# Side-chain requirements of a nanobody interface with a STAS domain-containing protein

The surface covered by the nanobody on this STAS domain-containing protein from *Sulfurimonas* sp. spans the end of a helix, neighbouring loops, part of a strand and the C-terminal tail. It offers acidic side chains, tyrosine rings and exposed backbone.

Target sequence: MLKIQRDYNDEYIVYKCMGSMNVNDLEKFESMIQEDIAKTYAFIFSFRYLHNIDADAVKFLHEVYVLGVNNACEMIISGLNMQVAIMIEVFRTDKLYTVKKNLIDAKEMLDSGYDEALYYS

Starting nanobody: QVQLQESGGGLVQTGGSLRLSCKASGRTSNIFFMAWSRQAPGKQREFVASIRWSSGRAYYSGSVKGRFTVSRDNAKETVYLQMNDLKPEDSAVYYCAAKVEEPEGGIPVIKLYWGRGTQVTVSS

Computed backbone of the complex, before any changes:
Amino acid sequence: MLKIQRDYNDEYIVYKCMGSMNVNDLEKFESMIQEDIAKTYAFIFSFRYLHNIDADAVKFLHEVYVLGVNNACEMIISGLNMQVAIMIEVFRTDKLYTVKKNLIDAKEMLDSGYDEALYYS
Amino acid sequence: QVQLQESGGGLVQTGGSLRLSCKASGRTSNIFFMAWSRQAPGKQREFVASIRWSSGRAYYSGSVKGRFTVSRDNAKETVYLQMNDLKPEDSAVYYCAAKVEEPEGGIPVIKLYWGRGTQVTVSS
């Protein structure tokens, strides 16, 4: 069973995904994403406590990436264990998402950004 | 309604540079976010870079970080993508996008606009 906690800030949304993700969880997951996608610049999916993912759920993550790009969102995954990472690599979903080791690194990437002052004329 | 027009695409050799521009016109006062995406033939559209309009803070995909730079010019309502050290895998149509807060029936909503794209071709 998948449990999701959402943490917001002004610029991105963190989905802490816990437990197992399979075909039975996808409708709720999609519904949550559709609620949030217009309101944010980026999604971080934290999989630190995600123990298992099946093939249908990995294919769904590809569809989520497409949805994010079509809404001009940055799409980030963090905290992959070995079993989940293997599944994501088999389906090449890791070639789409930005992958970070942990949630701290993912947040730091988005929080640090680049200083625009270098490009003012 | 906002209209986006990309320019600056072309043919360039590997290792070369290009600068793309995206000019916004129309009701541009409430643009708060702009982004670049790209799509090569037969491939999925992918995120390239984005910029927050208010702060100028930028984000980059891993495939372009360190090589590409996004910036903006508020007076010209234009976002730029400076592309350095170009590689054949950077060949694609590059699309500009904007997120705009607009009134709809007196209620503010977020609208997403896309440009028509500009072709970048990197030869080996």
């Amino acid at each position: 069973m998948l449990k999701i906690q959402r943490d917001y800030n002004d610029e991105y949304i963190v989905y802490k995904c816990m437990g197992s993700m399979n075909v039975n969880d996808l409708e709720k997951f999609e519904s949550m994403i559709q609620e949030d996608i217009a309101k944010t610049y980026a999604f971080i999916f934290s999989f630190r406590y995600l123990h298992n993912i099946d093939a249908d759920a990995v294919k769904f993550l590809h569809e989520v990436y497409v949805l994010g790009v079509n809404n001009a969102c940055e799409m980030i995954i963090s905290g992959l264990n070995m079993q989940v990472a293997i599944m994501i690599e088999v389906f090449r979903t890791d070639k789409l998402y930005t992958v970070k080791k942990n949630l701290i690194d993912a947040k730091e990437m988005l929080d640090s950004g680049y200083d625009e002052a270098l490009y003012y004329s | 309604q906002v209209q986006l027009q990309e320019s600056g695409g072309g043919l360039v050799q590997t290792g070369g540079s290009l600068r793309l521009s995206c000019k916004a016109s129309g009701r541009t006062s409430n643009i708060f976010f702009m982004a670049w995406s790209r799509q090569a033939p037969g491939k999925q559209r992918e995120f390239v870079a984005s910029i927050r309009w208010s702060s100028g803070r930028a984000y980059y995909s891993g495939s372009v970080k360190g090589r590409f730079t996004v910036s903006r010019d508020n007076a010209k309502e234009t976002v730029y993508l400076q592309m350095n050290d170009l590689k054949p895998e950077d060949s694609a149509v590059y699309y500009c996008a904007a997120k705009v807060e607009e009134p709809e029936g007196g209620i503010p909503v977020i609208k997403l606009y896309w440009g028509r794209g500009t072709q970048v071709t990197v030869s080996s």

All structures here are predictions, and the effect of each substitution is deduced from them rather than measured. Numbering is sequential along each chain and follows no antibody scheme. Each mutant is made from and compared with the running best, initially the starting nanobody.

## S55Y/K99V

This mutant ranks worse. Binder Ser55 in CDR2 has no lasting contact, whereas Lys99 in CDR3 hydrogen-bonds to the backbone of target Thr40 and Asn71. Valine's side chain cannot do this, but the mutant's placement is too uncertain to confirm a cause.

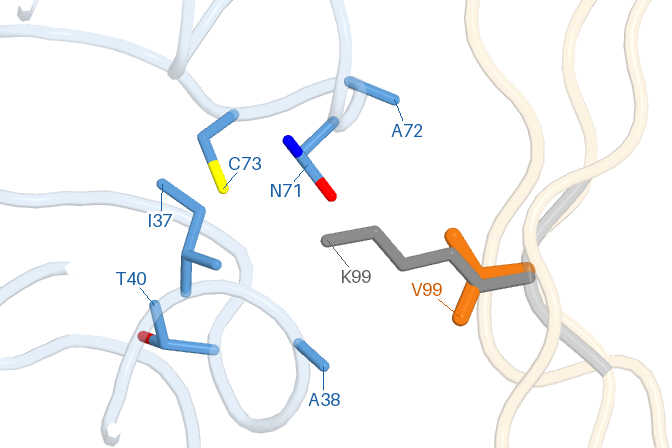
K99V laid onto the earlier pose near target Thr40 and Asn71, with the old side chain gray, the new one orange and target residues blue. The close-ups each come from a single predicted structure, whose polar contacts are dashed; only those that persist from model to model count as bonds in the text.

## I51R/K99L

The pair is predicted to bind worse. Arginine replaces binder Ile51, which rests against target Glu116, and leucine removes the Lys99 amine. No reliable complex emerges, so any pairing of arginine with that glutamate remains conjecture.

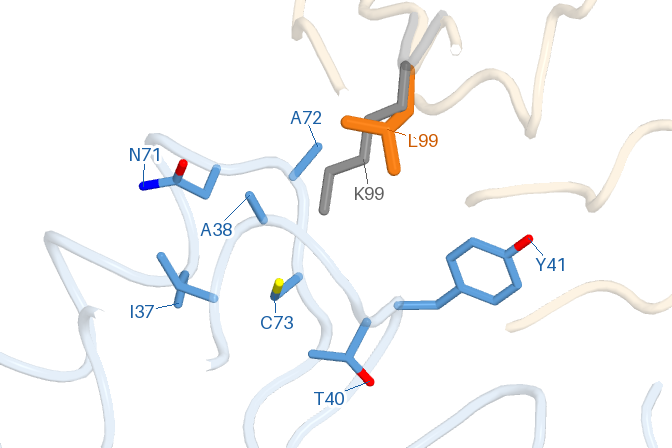
K99L laid onto the earlier pose near target Thr40, Tyr41 and Asn71.

## Y59I/K99W

By the model, this mutant is less likely to bind, and its position is unresolved. Isoleucine lacks the hydroxyl of binder Tyr59, a CDR2 residue hydrogen-bonded to target Glu11 and the Leu110 backbone. Tryptophan may be a poor substitute for lysine's flexible reach.

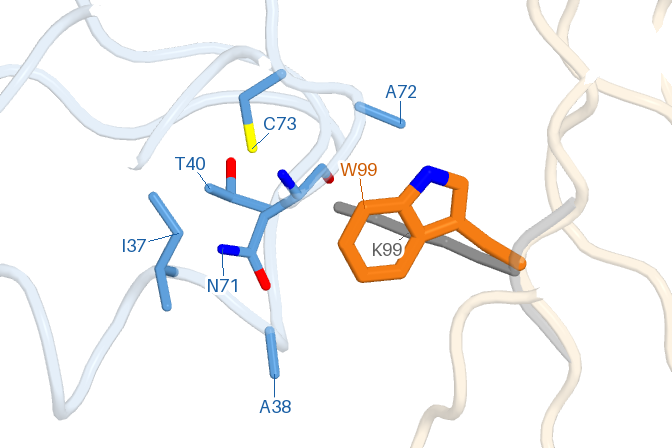
K99W laid onto the earlier pose near target Thr40, Asn71 and Ala72.

## R57W/L112N

These substitutions are predicted to be damaging. Binder Arg57 hydrogen-bonds to the backbone of target Asp111, and binder Leu112 lies against target Asn71. One site loses charge and the other hydrophobic surface, but without a dependable structure their effects cannot be separated.

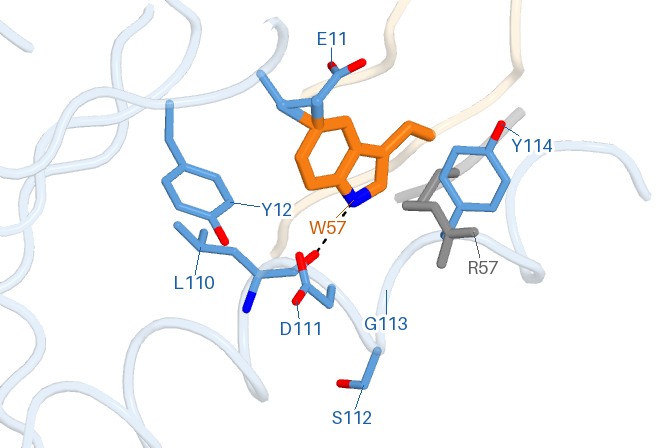
R57W near target Asp111, Ser112 and Gly113.

## R52E/I110A

The mutant ranks worse and cannot be placed reliably. Binder Arg52 forms a salt bridge with target Glu11, so glutamate would plausibly bring repulsion. Alanine shortens binder Ile110, which only grazes target Ala38.

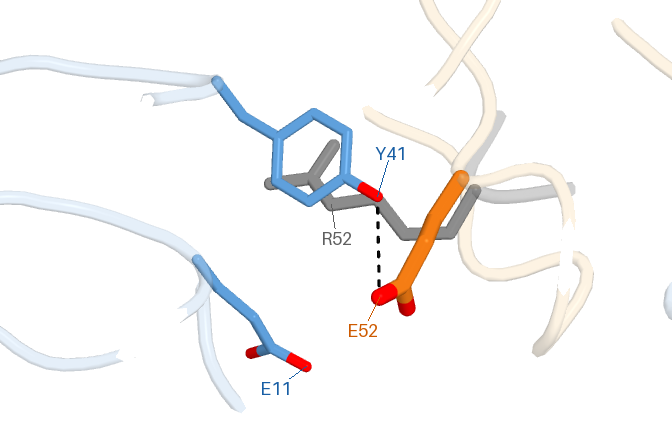
R52E near target Glu11 and Tyr41.

## R52Y/Y59W

Predicted binding is worse with this pair. Binder Arg52 and Tyr59 both engage target Glu11, and the replacements remove the charge of one and the hydroxyl of the other. That may explain the result, although the new geometry is uncertain.

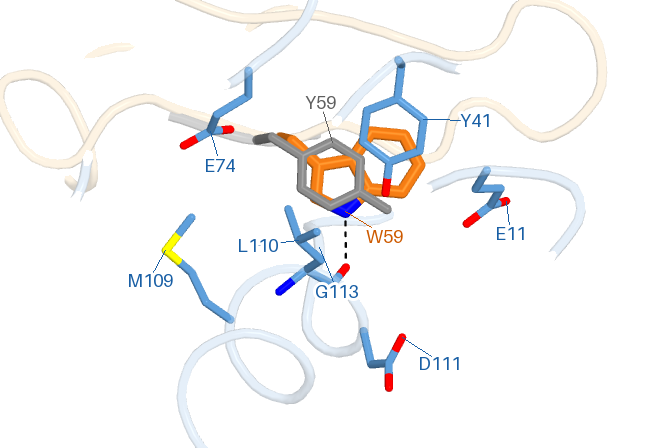
Y59W near target Glu11, Glu74 and Leu110.

## I110V/L112F

This CDR3 mutant is less likely to bind, by the model. The binder's side chain shrinks beside target Ala38 and grows beside target Asn71. No trustworthy arrangement is available to explain the decline.

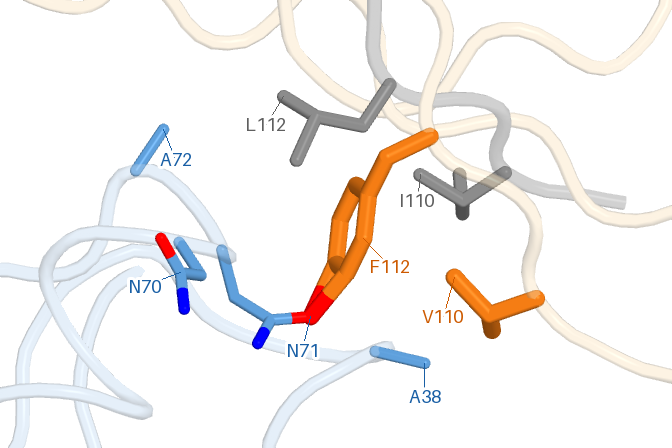
I110V/L112F near target Ala38, Asn71 and Ala72.

## F32P/L112S

The pair is predicted to be tolerated, ranking about level with the running best, which stays unchanged. In CDR1, proline keeps Phe32's contact with target Tyr41, while binder Ser112 trades leucine's packing for a hydrogen bond to the target's Asn71 backbone. The nanobody shifts and gains contacts elsewhere, which may compensate.

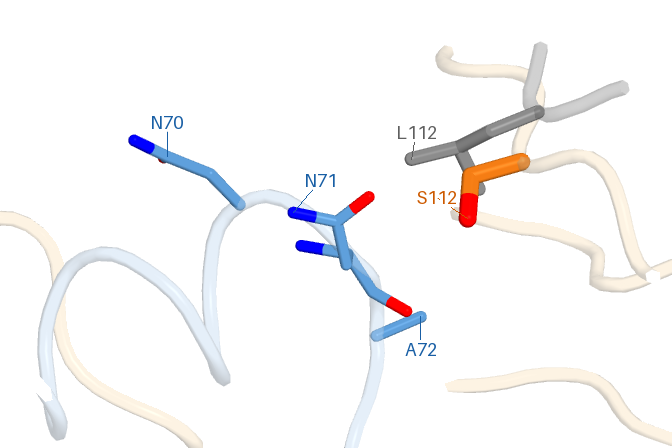
L112S near target Asn70, Asn71 and Ala72.

## F33K/Y59I

The ranking is essentially unchanged, and the starting nanobody is retained. Like phenylalanine, binder Lys33 touches target Tyr41, and it adds a hydrogen bond to the Ala72 backbone. Binder Ile59 loses tyrosine's hydrogen bonds and merely brushes target Leu110. Gain and loss may cancel, so Tyr59 is replaceable in this setting.

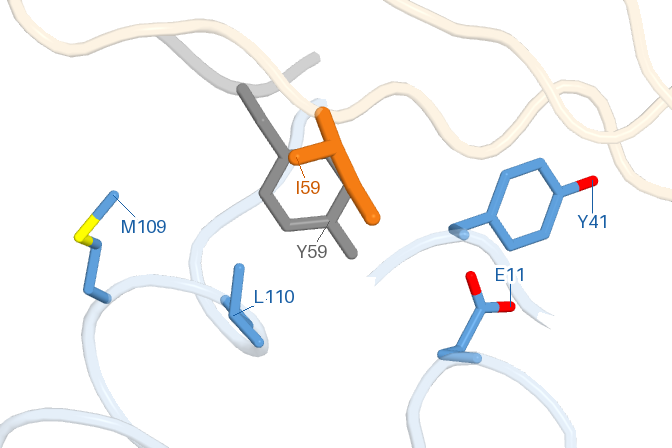
Y59I near target Glu11 and Leu110.

## F32K/A58V

This mutant is predicted to bind far better and becomes the running best. Binder Lys32 still lies against target Tyr41, which Lys99 now also touches. Binder Val58 preserves alanine's backbone hydrogen bond with target Tyr114 and adds contact with Glu116. Valine's branching may suit this strand-like pairing, and lysine the acidic target, but neither is tested alone.

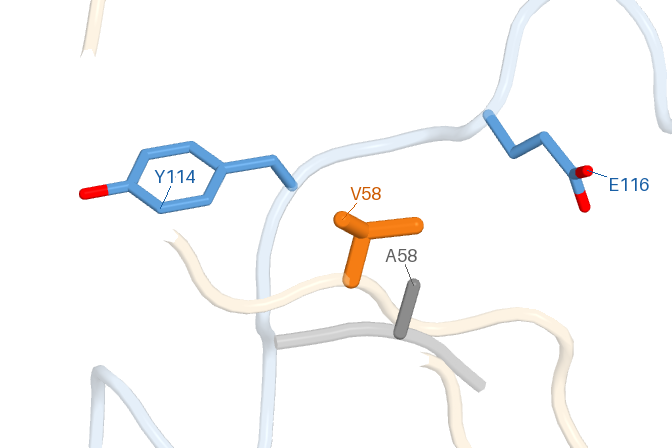
A58V near target Tyr114 and Glu116.

## R57K/I110F

The pair is predicted to be advantageous and is carried forward. Binder Lys57 keeps the hydrogen bond to the target's Asp111 backbone but gives up the salt bridge that arginine makes with Glu11 in the running best. Where isoleucine scarcely reached, binder Phe110 lies along target Lys39, Thr40 and Tyr41 and pairs backbone to backbone with Ala38. This broader contact is the likelier source of the gain.

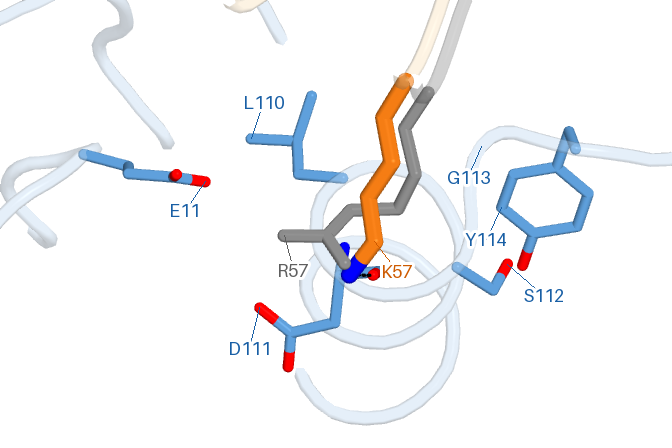
R57K near target Glu11, Asp111 and Ser112.

## Y59L/F110W

The mutant ranks far worse. Binder Leu59 still touches target Glu74 and Leu110, but loses tyrosine's contact with Met109 and hydrogen bond to Thr98. Binder Trp110 covers the same loop as phenylalanine without the backbone bond to target Ala38, perhaps because it is too bulky. Target Glu74 also loses its polar links to binder Ser50 and Arg52.

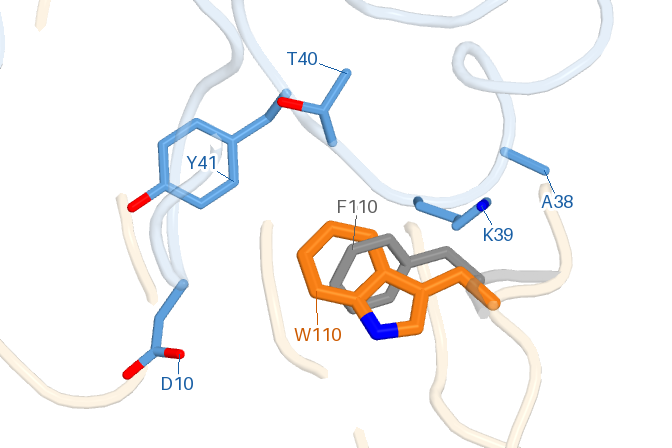
F110W near target Ala38, Lys39, Thr40 and Tyr41.

## R52Y/F110S

These substitutions are predicted to be severely damaging. Binder Tyr52 still touches target Glu11 and Tyr41 but cannot reproduce arginine's salt bridges to Glu11 and Glu74. Binder Ser110 hydrogen-bonds to the target's Ala38 backbone yet loses the ring's packing along the loop. Either loss could account for the result.

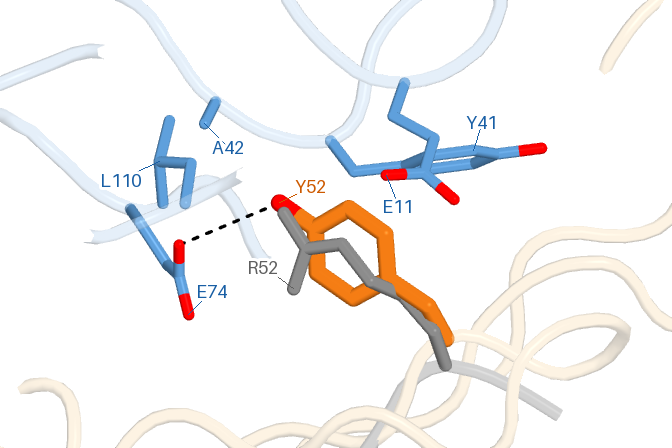
R52Y near target Glu11, Tyr41 and Glu74.

## F33S/P103K

By the model, this mutant is more likely to bind, and it becomes the running best. Binder Ser33 keeps contact with target Tyr41 while relinquishing Ala72 and Glu74. Position 103 in CDR3 makes no persistent contact as either proline or lysine. Binder Tyr59 regains its hydrogen bond to the target's Leu110 backbone, but the contacts do not clearly explain the improvement.

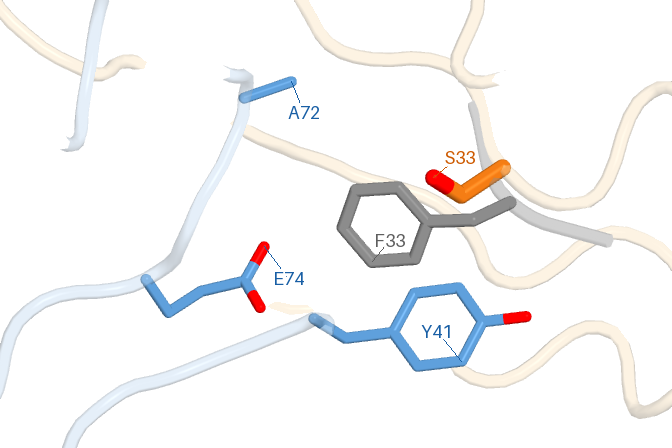
F33S near target Tyr41, Ala72 and Glu74.

## Y59Q/L112E

Predicted binding is far worse. Binder Gln59 hydrogen-bonds to the backbone of target Met109 instead of Leu110 and no longer reaches Gly113. Binder Glu112 retains target Asn71 but loses Ala72, whose bond to binder Lys99 also disappears. A carboxylate may be unwelcome near these backbone carbonyls.

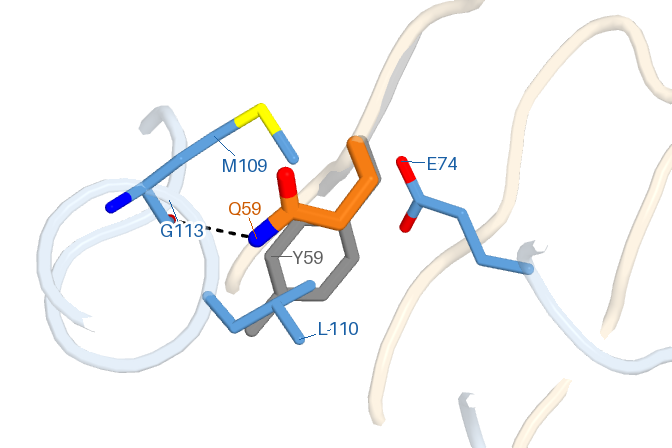
Y59Q near target Glu74, Met109, Leu110 and Gly113.

## S33Y/K99H

This mutant ranks much worse. Binder Tyr33 adds hydrogen bonds to target Glu74 and the Ala72 backbone, but His99 keeps only Asn71 among lysine's backbone partners, losing Thr40 and Ala72. Binder Phe110 also loses its bond to target Ala38. Histidine is shorter and mostly neutral, so it probably fits the carbonyl cluster less well, although tyrosine's bulk may contribute.

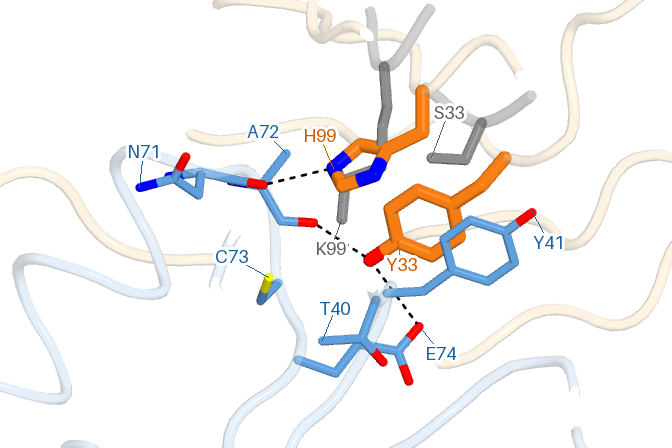
S33Y/K99H near target Thr40, Asn71, Ala72 and Glu74.

## V58W/L112M

The pair is predicted to bind worse. Binder Met112 reproduces leucine's contacts, whereas Trp58 keeps target Tyr114 but loses Glu116. Backbone hydrogen bonds from binder Gly56 to target Glu116 and binder Val70 to target Ala117 also vanish, suggesting that the large ring displaces the tail.

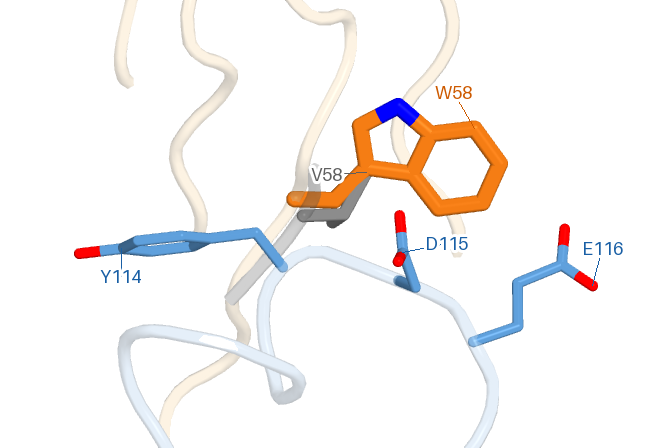
V58W near target Tyr114, Asp115 and Glu116.

## The resulting design and the target's preferences

The best design overall carries F32K/F33S/R57K/A58V/P103K/I110F. It ranks far better than the starting nanobody, and its interface is predicted with confidence.

Final nanobody: QVQLQESGGGLVQTGGSLRLSCKASGRTSNIKSMAWSRQAPGKQREFVASIRWSSGKVYYSGSVKGRFTVSRDNAKETVYLQMNDLKPEDSAVYYCAAKVEEKEGGIPVFKLYWGRGTQVTVSS

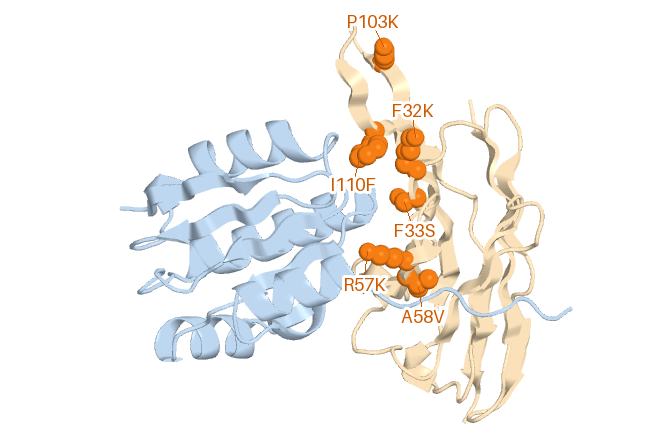
The final complex, with the target pale blue, the binder pale orange and side chains that differ from the start as orange spheres.

The predictions favor positive charge at two binder positions: Lys99 against the backbone of target Thr40, Asn71 and Ala72, and Arg52 between target Glu11 and Glu74. Every mutant replacing either ranks worse, though always alongside another substitution.

They also favor side chains of matched size. Binder Phe110 suits the target loop from Ala38 to Tyr41, and compact Val58 accompanies backbone pairing with the tail, flanked by Lys57 and Tyr59. Tyrosine is the safest choice at 59, although isoleucine is tolerated once. Binder positions 32 and 33 need no aromatic ring to meet target Tyr41, and position 112 accommodates leucine or, in one mutant, serine. Framework contacts with target Tyr65, Val66, Val69 and Asn70 persist but are untested.

On these paired comparisons, the changes to avoid are acidic residues at binder positions 52 and 112, tryptophan at 58 or 110, a small side chain at 110, and any loss of the Lys99 amine.